Target, the [ribosomal protein bS18]-alanine N-acetyltransferase from bacteria: MSENSKGSELNIVRFDPSQIDEIMKIEVEAFTLPWSRQSYEEVVALDTVEMWVAKSGDEVVAYMLIQRIYDEMELHTFAVKSSWRRKGIGRRMLNKMLDLARGYDVERIYLLVRHYNVSAKNLYESLGFKIIGVRKNYYQDDGADALVMCMNVV

Starting design, a 72-residue minibinder: MAEEIKAKVEEILKDFEPDLLGDITFFPSKRLRAVTIESQNKELKQGTKDKIREVVAKLSNGTLEVLFKKVQ

Computed backbone of the complex, before any changes:
Amino acid sequence: MSENSKGSELNIVRFDPSQIDEIMKIEVEAFTLPWSRQSYEEVVALDTVEMWVAKSGDEVVAYMLIQRIYDEMELHTFAVKSSWRRKGIGRRMLNKMLDLARGYDVERIYLLVRHYNVSAKNLYESLGFKIIGVRKNYYQDDGADALVMCMNVV
Amino acid sequence: MAEEIKAKVEEILKDFEPDLLGDITFFPSKRLRAVTIESQNKELKQGTKDKIREVVAKLSNGTLEVLFKKVQ
Repeated sequence: MSENSKGSELNIVRFDPSQIDEIMKIEVEAFTLPWSRQSYEEVVALDTVEMWVAKSGDEVVAYMLIQRIYDEMELHTFAVKSSWRRKGIGRRMLNKMLDLARGYDVERIYLLVRHYNVSAKNLYESLGFKIIGVRKNYYQDDGADALVMCMNVV
Repeated sequence: MAEEIKAKVEEILKDFEPDLLGDITFFPSKRLRAVTIESQNKELKQGTKDKIREVVAKLSNGTLEVLFKKVQ
């Protein structure tokens, strides 16, 4: 229960391997084609990759996986637990990504999003992302185009 | 080097996982540091990943990091 003061506080922290089971529960509900546990473990071991989680109390409610290479960053995965959506958690996570980008002196952030995912597109646009390209039929499961979105970090 | 890496990775995929044609993208920085190998519906088998890592390391003299990503 997100009551009065306690339920409104989020902590956005680095992923801890002990949280992988909670991540996987969100993963399978959020994506038609979820990554495996092993894939997350392999990817987070890369020097260029960071994974961050949002917690409400002890509960993991969102996560993101970012990769930084020199002055550029890519958001590879991003999910909010379904029961916690539409509470501003997605925006809070993306603001954390922006803070990290500024701290690293990153100049640009890139992402891909399904062309029909209007909710995500609007969120990204509200943060300063713009469409810079389209990868036609990128998603083979439903034939959707990917919008290539980018923002300059100020 | 990017075209050579792409061709070799495509050969490996064709030989070991012909049903699973990956997408090969380079991170959009001006200096290459990483390559992303994407698969659409299934994760690549570990043996296939190992072969790809080996070839990329050889062709890049160990300078490229490889991220394996299934499209979600």

The site spans a target helix carrying Q38, S39 and E42, strands carrying I69 and H76, and loops that present the aromatic residues F31, W35, Y70, Y138 and Y139. All structures and binding outcomes here are computed, not measured. Each mutant is made from the best design so far, called the parent sequence, and compared with it. Edits are always in the binder.

What is the call on K8→I, Q40→K and Q72→N: keep, cut, or indifferent?

Cut; predicted binding worsens sharply. In the parent sequence, Q40 hydrogen-bonds to the backbone of target Y138 and Q140, while Q72 bonds to target E27 and lies against F31 and W35. K8 has no lasting contact. A shorter asparagine might fall short of E27, but the mutant cannot be placed reliably, so its contacts are unknown.

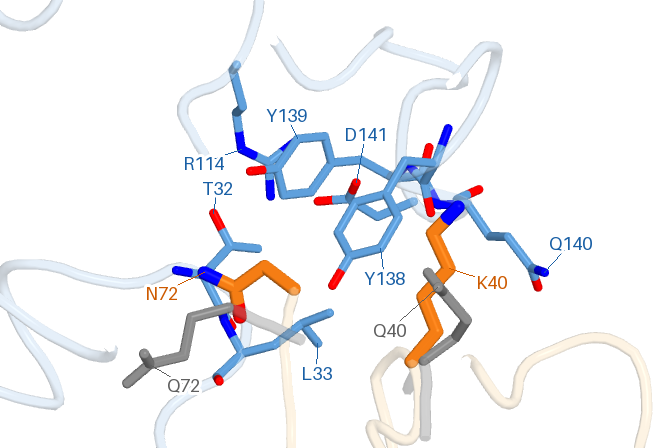
Q72→N and Q40→K near target L33, R114, Y138 and Q140, with old side chains gray, new ones orange and target residues blue. Each close-up shows one of several predicted models, with close polar atoms joined by dashes; the text follows the consensus of the predictions, so the two can differ.

Should F27→I and E38→L go into the affinity-maturation round?

No; they are predicted to undermine binding severely. On the binder's strands, F27 rests against target I69 and E74, and E38 hydrogen-bonds to target Y138. A leucine side chain cannot make that bond, which may help explain why no convincing complex emerges.

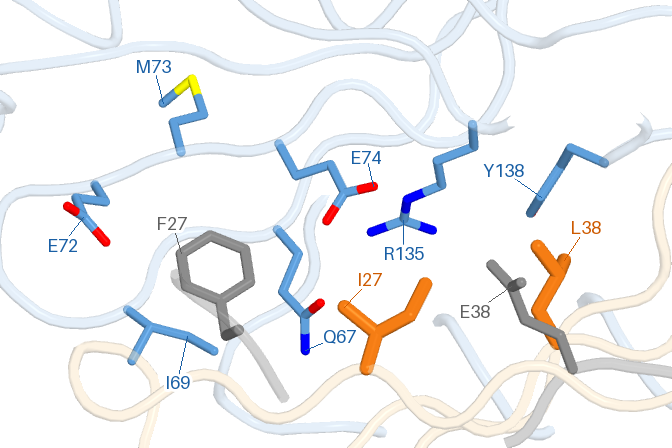
F27→I and E38→L beside target I69, E74 and Y138.

Is the binder worse after E38→D and K69→I than the parent sequence is?

Yes, it is expected to bind far worse, and its position becomes uncertain. K69, on the binder's third strand, lies along target W35 and hydrogen-bonds to H76. Isoleucine lacks lysine's polar tip, and aspartate may be too short to preserve the bond from binder E38 to target Y138.

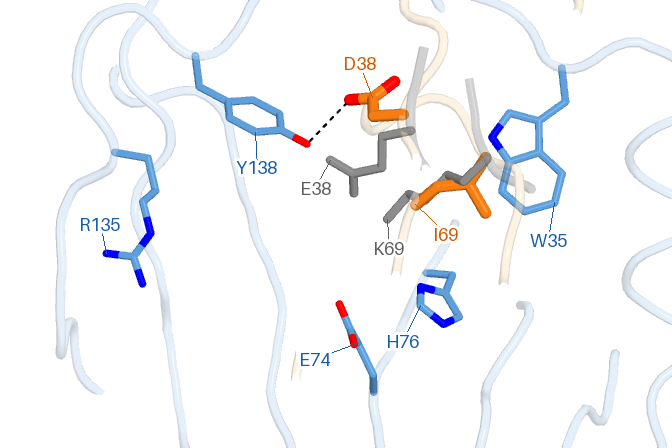
K69→I and E38→D with target W35, H76 and Y138.

Keep, cut, or indifferent on Q46→H and V71→L?

Cut; modelled binding falls steeply. Q46, on the binder's second helix, hydrogen-bonds to target Q38, and V71, in its tail, nestles against target Y138 and Y139. Both replacements are bulkier and may fit less well, though there is no dependable structure to confirm this.

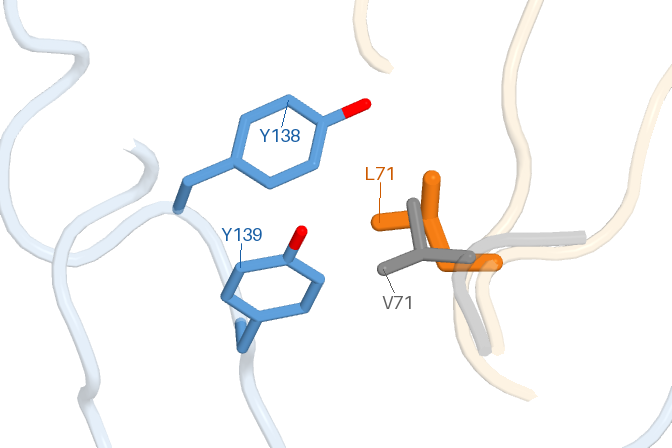
V71→L next to target Y138 and Y139.

Do V66→L and K70→F belong in affinity maturation?

No; they are predicted to weaken binding greatly, leaving no clear binding mode. Both sit on the third strand, where V66 only grazes target L46, but K70 lies against target L33 and W35 and bonds to the P34 backbone. A rigid ring may be awkward beside that loop, although either edit could be responsible.

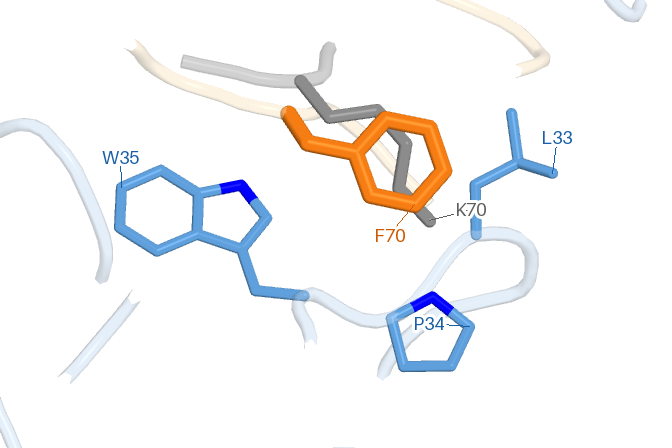
K70→F alongside target L33, P34 and W35.

Does a mutant with R31→Y and K49→Y bind worse than the parent sequence?

Yes, far worse in the prediction. Binder loop residue R31 touches and hydrogen-bonds to target Y70, and helical K49 forms a salt bridge with target E42. The new contacts are unresolved, but a neutral tyrosine cannot replace that charge pairing.

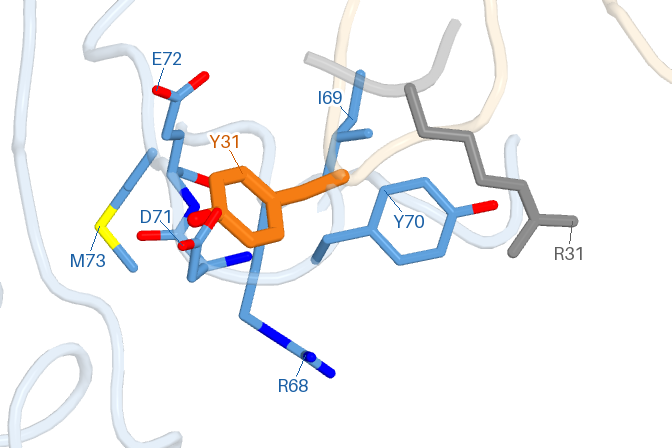
R31→Y near target I69, Y70 and D71.

What is the verdict on Q40→M and R53→A: keep, cut, or indifferent?

Cut; computed binding worsens. M40 still leans on target Q140 but gives up glutamine's hydrogen bonds to the loop backbone. A53, on the second helix, loses the salt bridge to target E42, and binder F27 slips off target E74. The lost polar contacts plausibly account for the decline, though the two edits cannot be separated.

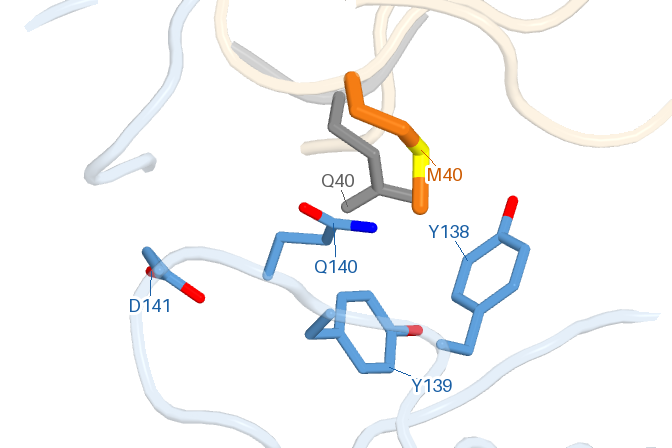
Q40→M with target Y138, Y139, Q140 and D141.

Should P28→I, R33→A and Q40→Y go forward for maturation?

No; they are predicted to damage binding badly, and the mutant finds no trustworthy placement. P28 only brushes the target, whereas R33 stretches across target T48, I69 and Y70. Alanine removes most of that side chain, and tyrosine at binder position 40 probably cannot copy glutamine's bonding geometry.

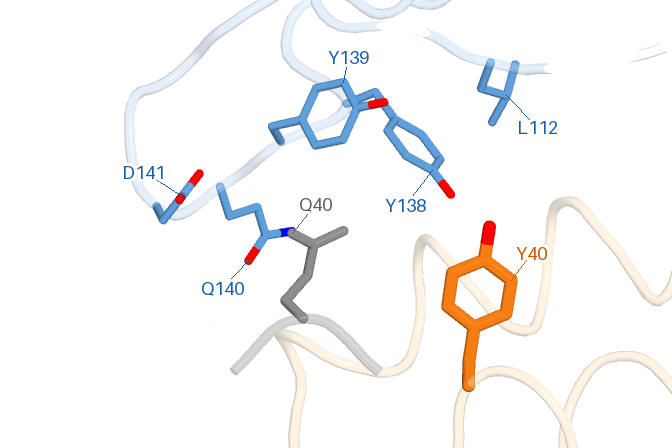
Q40→Y beside target Y138, Y139 and Q140.

Is the binder worse off with P28→S and A34→G?

Yes, its predicted binding is much worse. A34, on the second strand, contacts target I69, while P28, on the first, skims target E72 and Y110. Both edits allow more backbone freedom and may loosen these strands, but the modelled complex is too uncertain to tell.

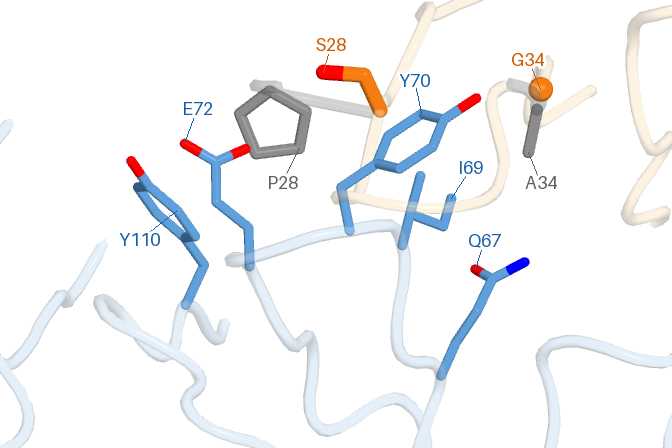
P28→S and A34→G near target I69, E72 and Y110.

How about R31→L and N41→K: keep, cut, or indifferent?

Cut; expected binding drops heavily, with no settled arrangement on the target. Leucine cannot supply R31's hydrogen bond to target Y70. Binder loop residue N41 makes only glancing contact with target L33 and D141, so the contacts say little about what lysine does there.

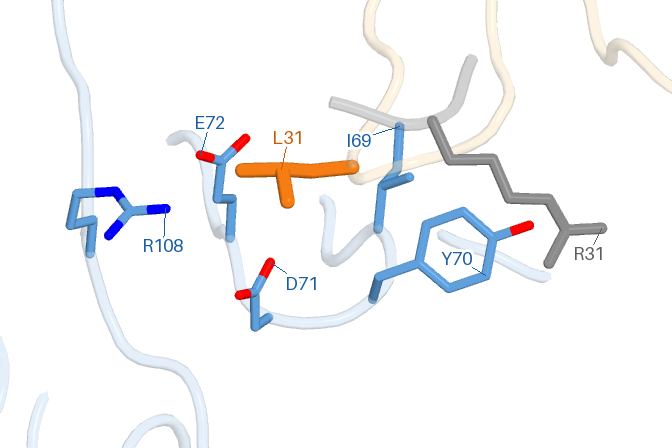
R31→L with target I69, Y70 and D71.

Should affinity maturation take up A34→V, Q40→R and K69→D?

No; the prediction is for far weaker binding. The edits add bulk beside target I69, replace the amide that bonds to the target's Y138 loop, and put a short acid where lysine reaches target W35 and H76. Any of these could hurt, and no reliable structure distinguishes them.

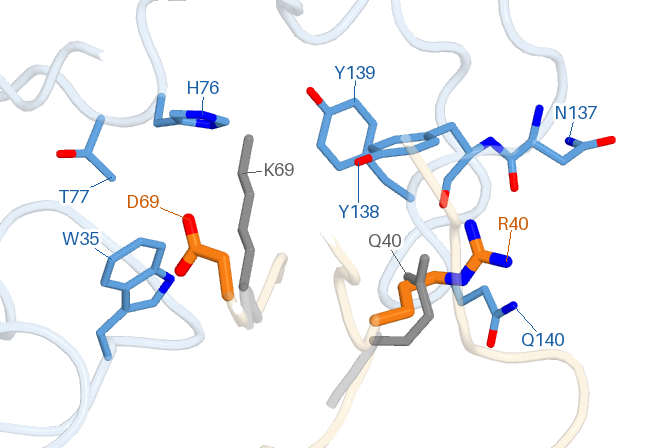
K69→D and Q40→R near target W35, H76, Y138 and Q140.

Do K49→W, V71→T and Q72→E make a worse binder than the parent sequence?

Yes, a much worse one as modelled, with its docking left in doubt. Tryptophan removes a positive partner for target E42, and threonine brings a hydroxyl to the contact with target Y138 and Y139. Glutamate may also be repelled by target E27, to which binder Q72 hydrogen-bonds.

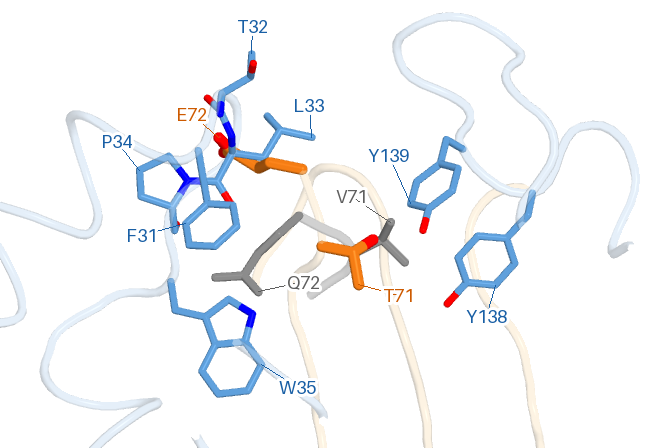
Q72→E and V71→T beside target F31, W35, Y138 and Y139.

What is the call on L32→E, Q46→N and K70→L: keep, cut, or indifferent?

Keep; predicted binding improves, and this mutant becomes the parent sequence. N46 preserves the hydrogen bond to target Q38 with a shorter amide. L70 retains the contact with target L33 and the backbone bond to W35, but gives up lysine's packing against W35 and its bond to P34. Binder loop position 32 has no persistent contact before or after.

Elsewhere, binder R31 gains a salt bridge to target D71, and Q72 gains a bond to the target's L33 backbone. Binder F27 leaves target I69 and E74, and R33 leaves target Y70. Leucine may suit the nonpolar L33 without the bulk of the phenylalanine tried earlier, but no single edit can claim the gain.

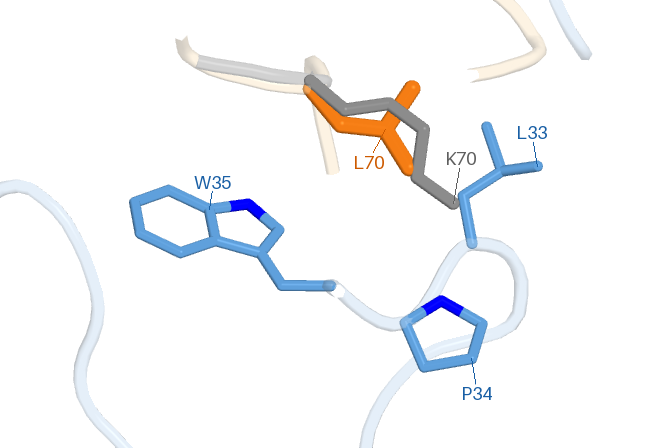
K70→L alongside target L33, P34 and W35.

Should E65→D and L67→D go into the maturation round?

No; they are expected to undermine binding severely. On the third strand, E65 lies along target L46, D47 and T48, hydrogen-bonding to D47 and T48, while L67 touches target L46 and H76. The mutant has no credible fit, perhaps because D65 lacks the reach and D67 puts a charge against a nonpolar surface.

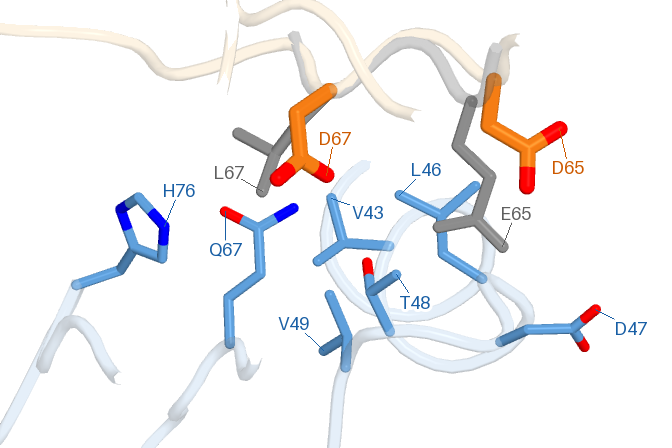
E65→D and L67→D near target L46, D47, T48 and H76.

Is the binder worse after N46→Y and Q72→M?

Yes, computed binding is far worse, and where the mutant sits is unclear. In the parent sequence, N46 bonds to target Q38, and Q72 to target E27, T77 and the L33 backbone. Methionine offers similar length without the amide, and tyrosine may be too large to stand in for asparagine.

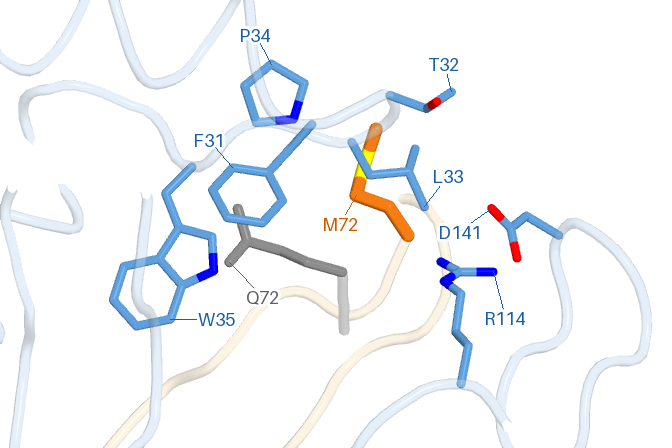
Q72→M with target F31, L33, W35 and R114.

Keep, cut, or indifferent on A2→I and L13→V?

Keep; predicted binding improves greatly, and both edits join the parent sequence. These positions lie in the first helix, and neither holds a target contact before or after. The changes appear elsewhere: binder S29 meets target I69, R33 regains target Y70, and K30 takes over from R31 in the salt bridge with target D71. The edits may alter the binder's internal packing and so reposition this loop, but direct contacts do not explain the gain.

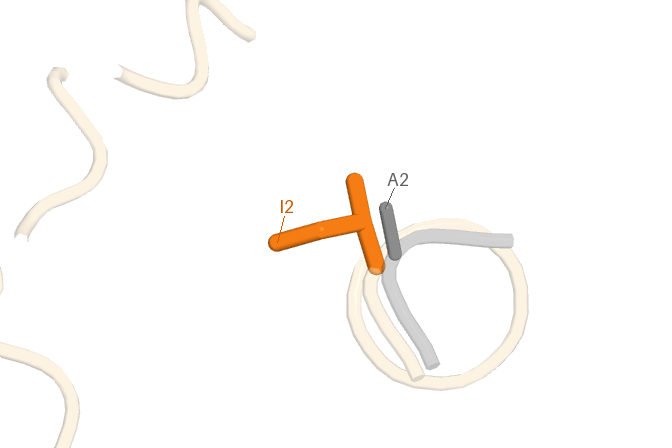
A2→I, with no target residue close enough to be drawn.

Should R31→W and E43→Y be taken into affinity maturation?

No; they are predicted to weaken binding greatly. W31 keeps the contact with target Y70, adds I69 and hydrogen-bonds to D71. However, Y43 trades glutamate's hydrogen bonds to target S36 and S39 for packing against W35 and S39. The binder also loses K30's salt bridge to target D71, R33's contact with target T48 and Q72's bond to the target's L33 backbone. The added aromatic surface apparently does not repay these losses.

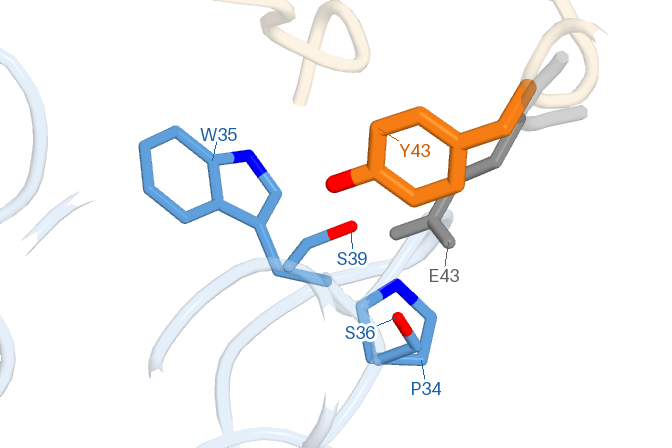
E43→Y beside target P34, W35, S36 and S39.

The best design overall carries A2→I, L13→V, L32→E, Q46→N and K70→L, and is predicted to bind far better than the start, with a confidently modelled interface: MIEEIKAKVEEIVKDFEPDLLGDITFFPSKRERAVTIESQNKELKNGTKDKIREVVAKLSNGTLEVLFKLVQ

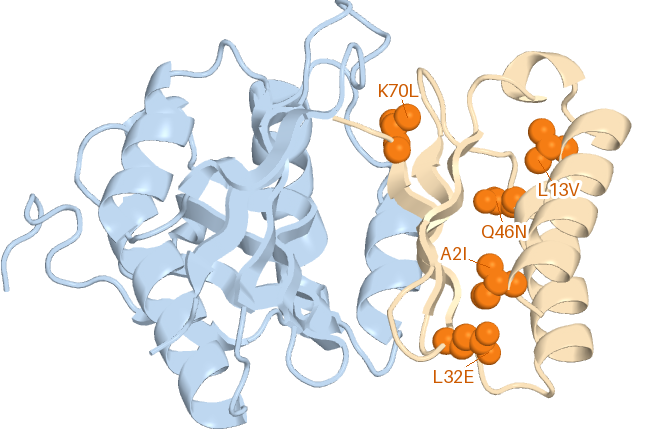
The whole final complex, with the target pale blue, the binder pale orange and side chains that differ from the start as orange spheres.

What does this target want from a binder?

The predictions favor a third strand and tail that mix nonpolar packing with long polar side chains. Binder L67 meets target V43, L46 and H76, L70 meets target L33, and V71 meets target Y138 and Y139. Among them, binder E65 bonds to target D47 and T48, K69 to target H76, and Q72 to target E27 and T77.

Around that segment, they favor hydrogen-bonding groups: binder E38 and Q40 for the target's Y138 loop, E43 for target S36 and S39, and an amide at position 46 for target Q38. They also favor positive charges, with binder K49 and R53 facing target E42 and K30 facing target D71, while binder R31 and R33 cover target Y70. Positions away from the interface deserve attention too, as the binder's I2 and V13 pair shows.

Because every mutant combines edits, the preference at any one position is an inference. Taken together, the predictions argue against swapping polar anchors for aromatic rings, removing the positive partners of target E42, shortening binder E38, E65 or Q72, and putting acids at binder positions 67, 69 or 72.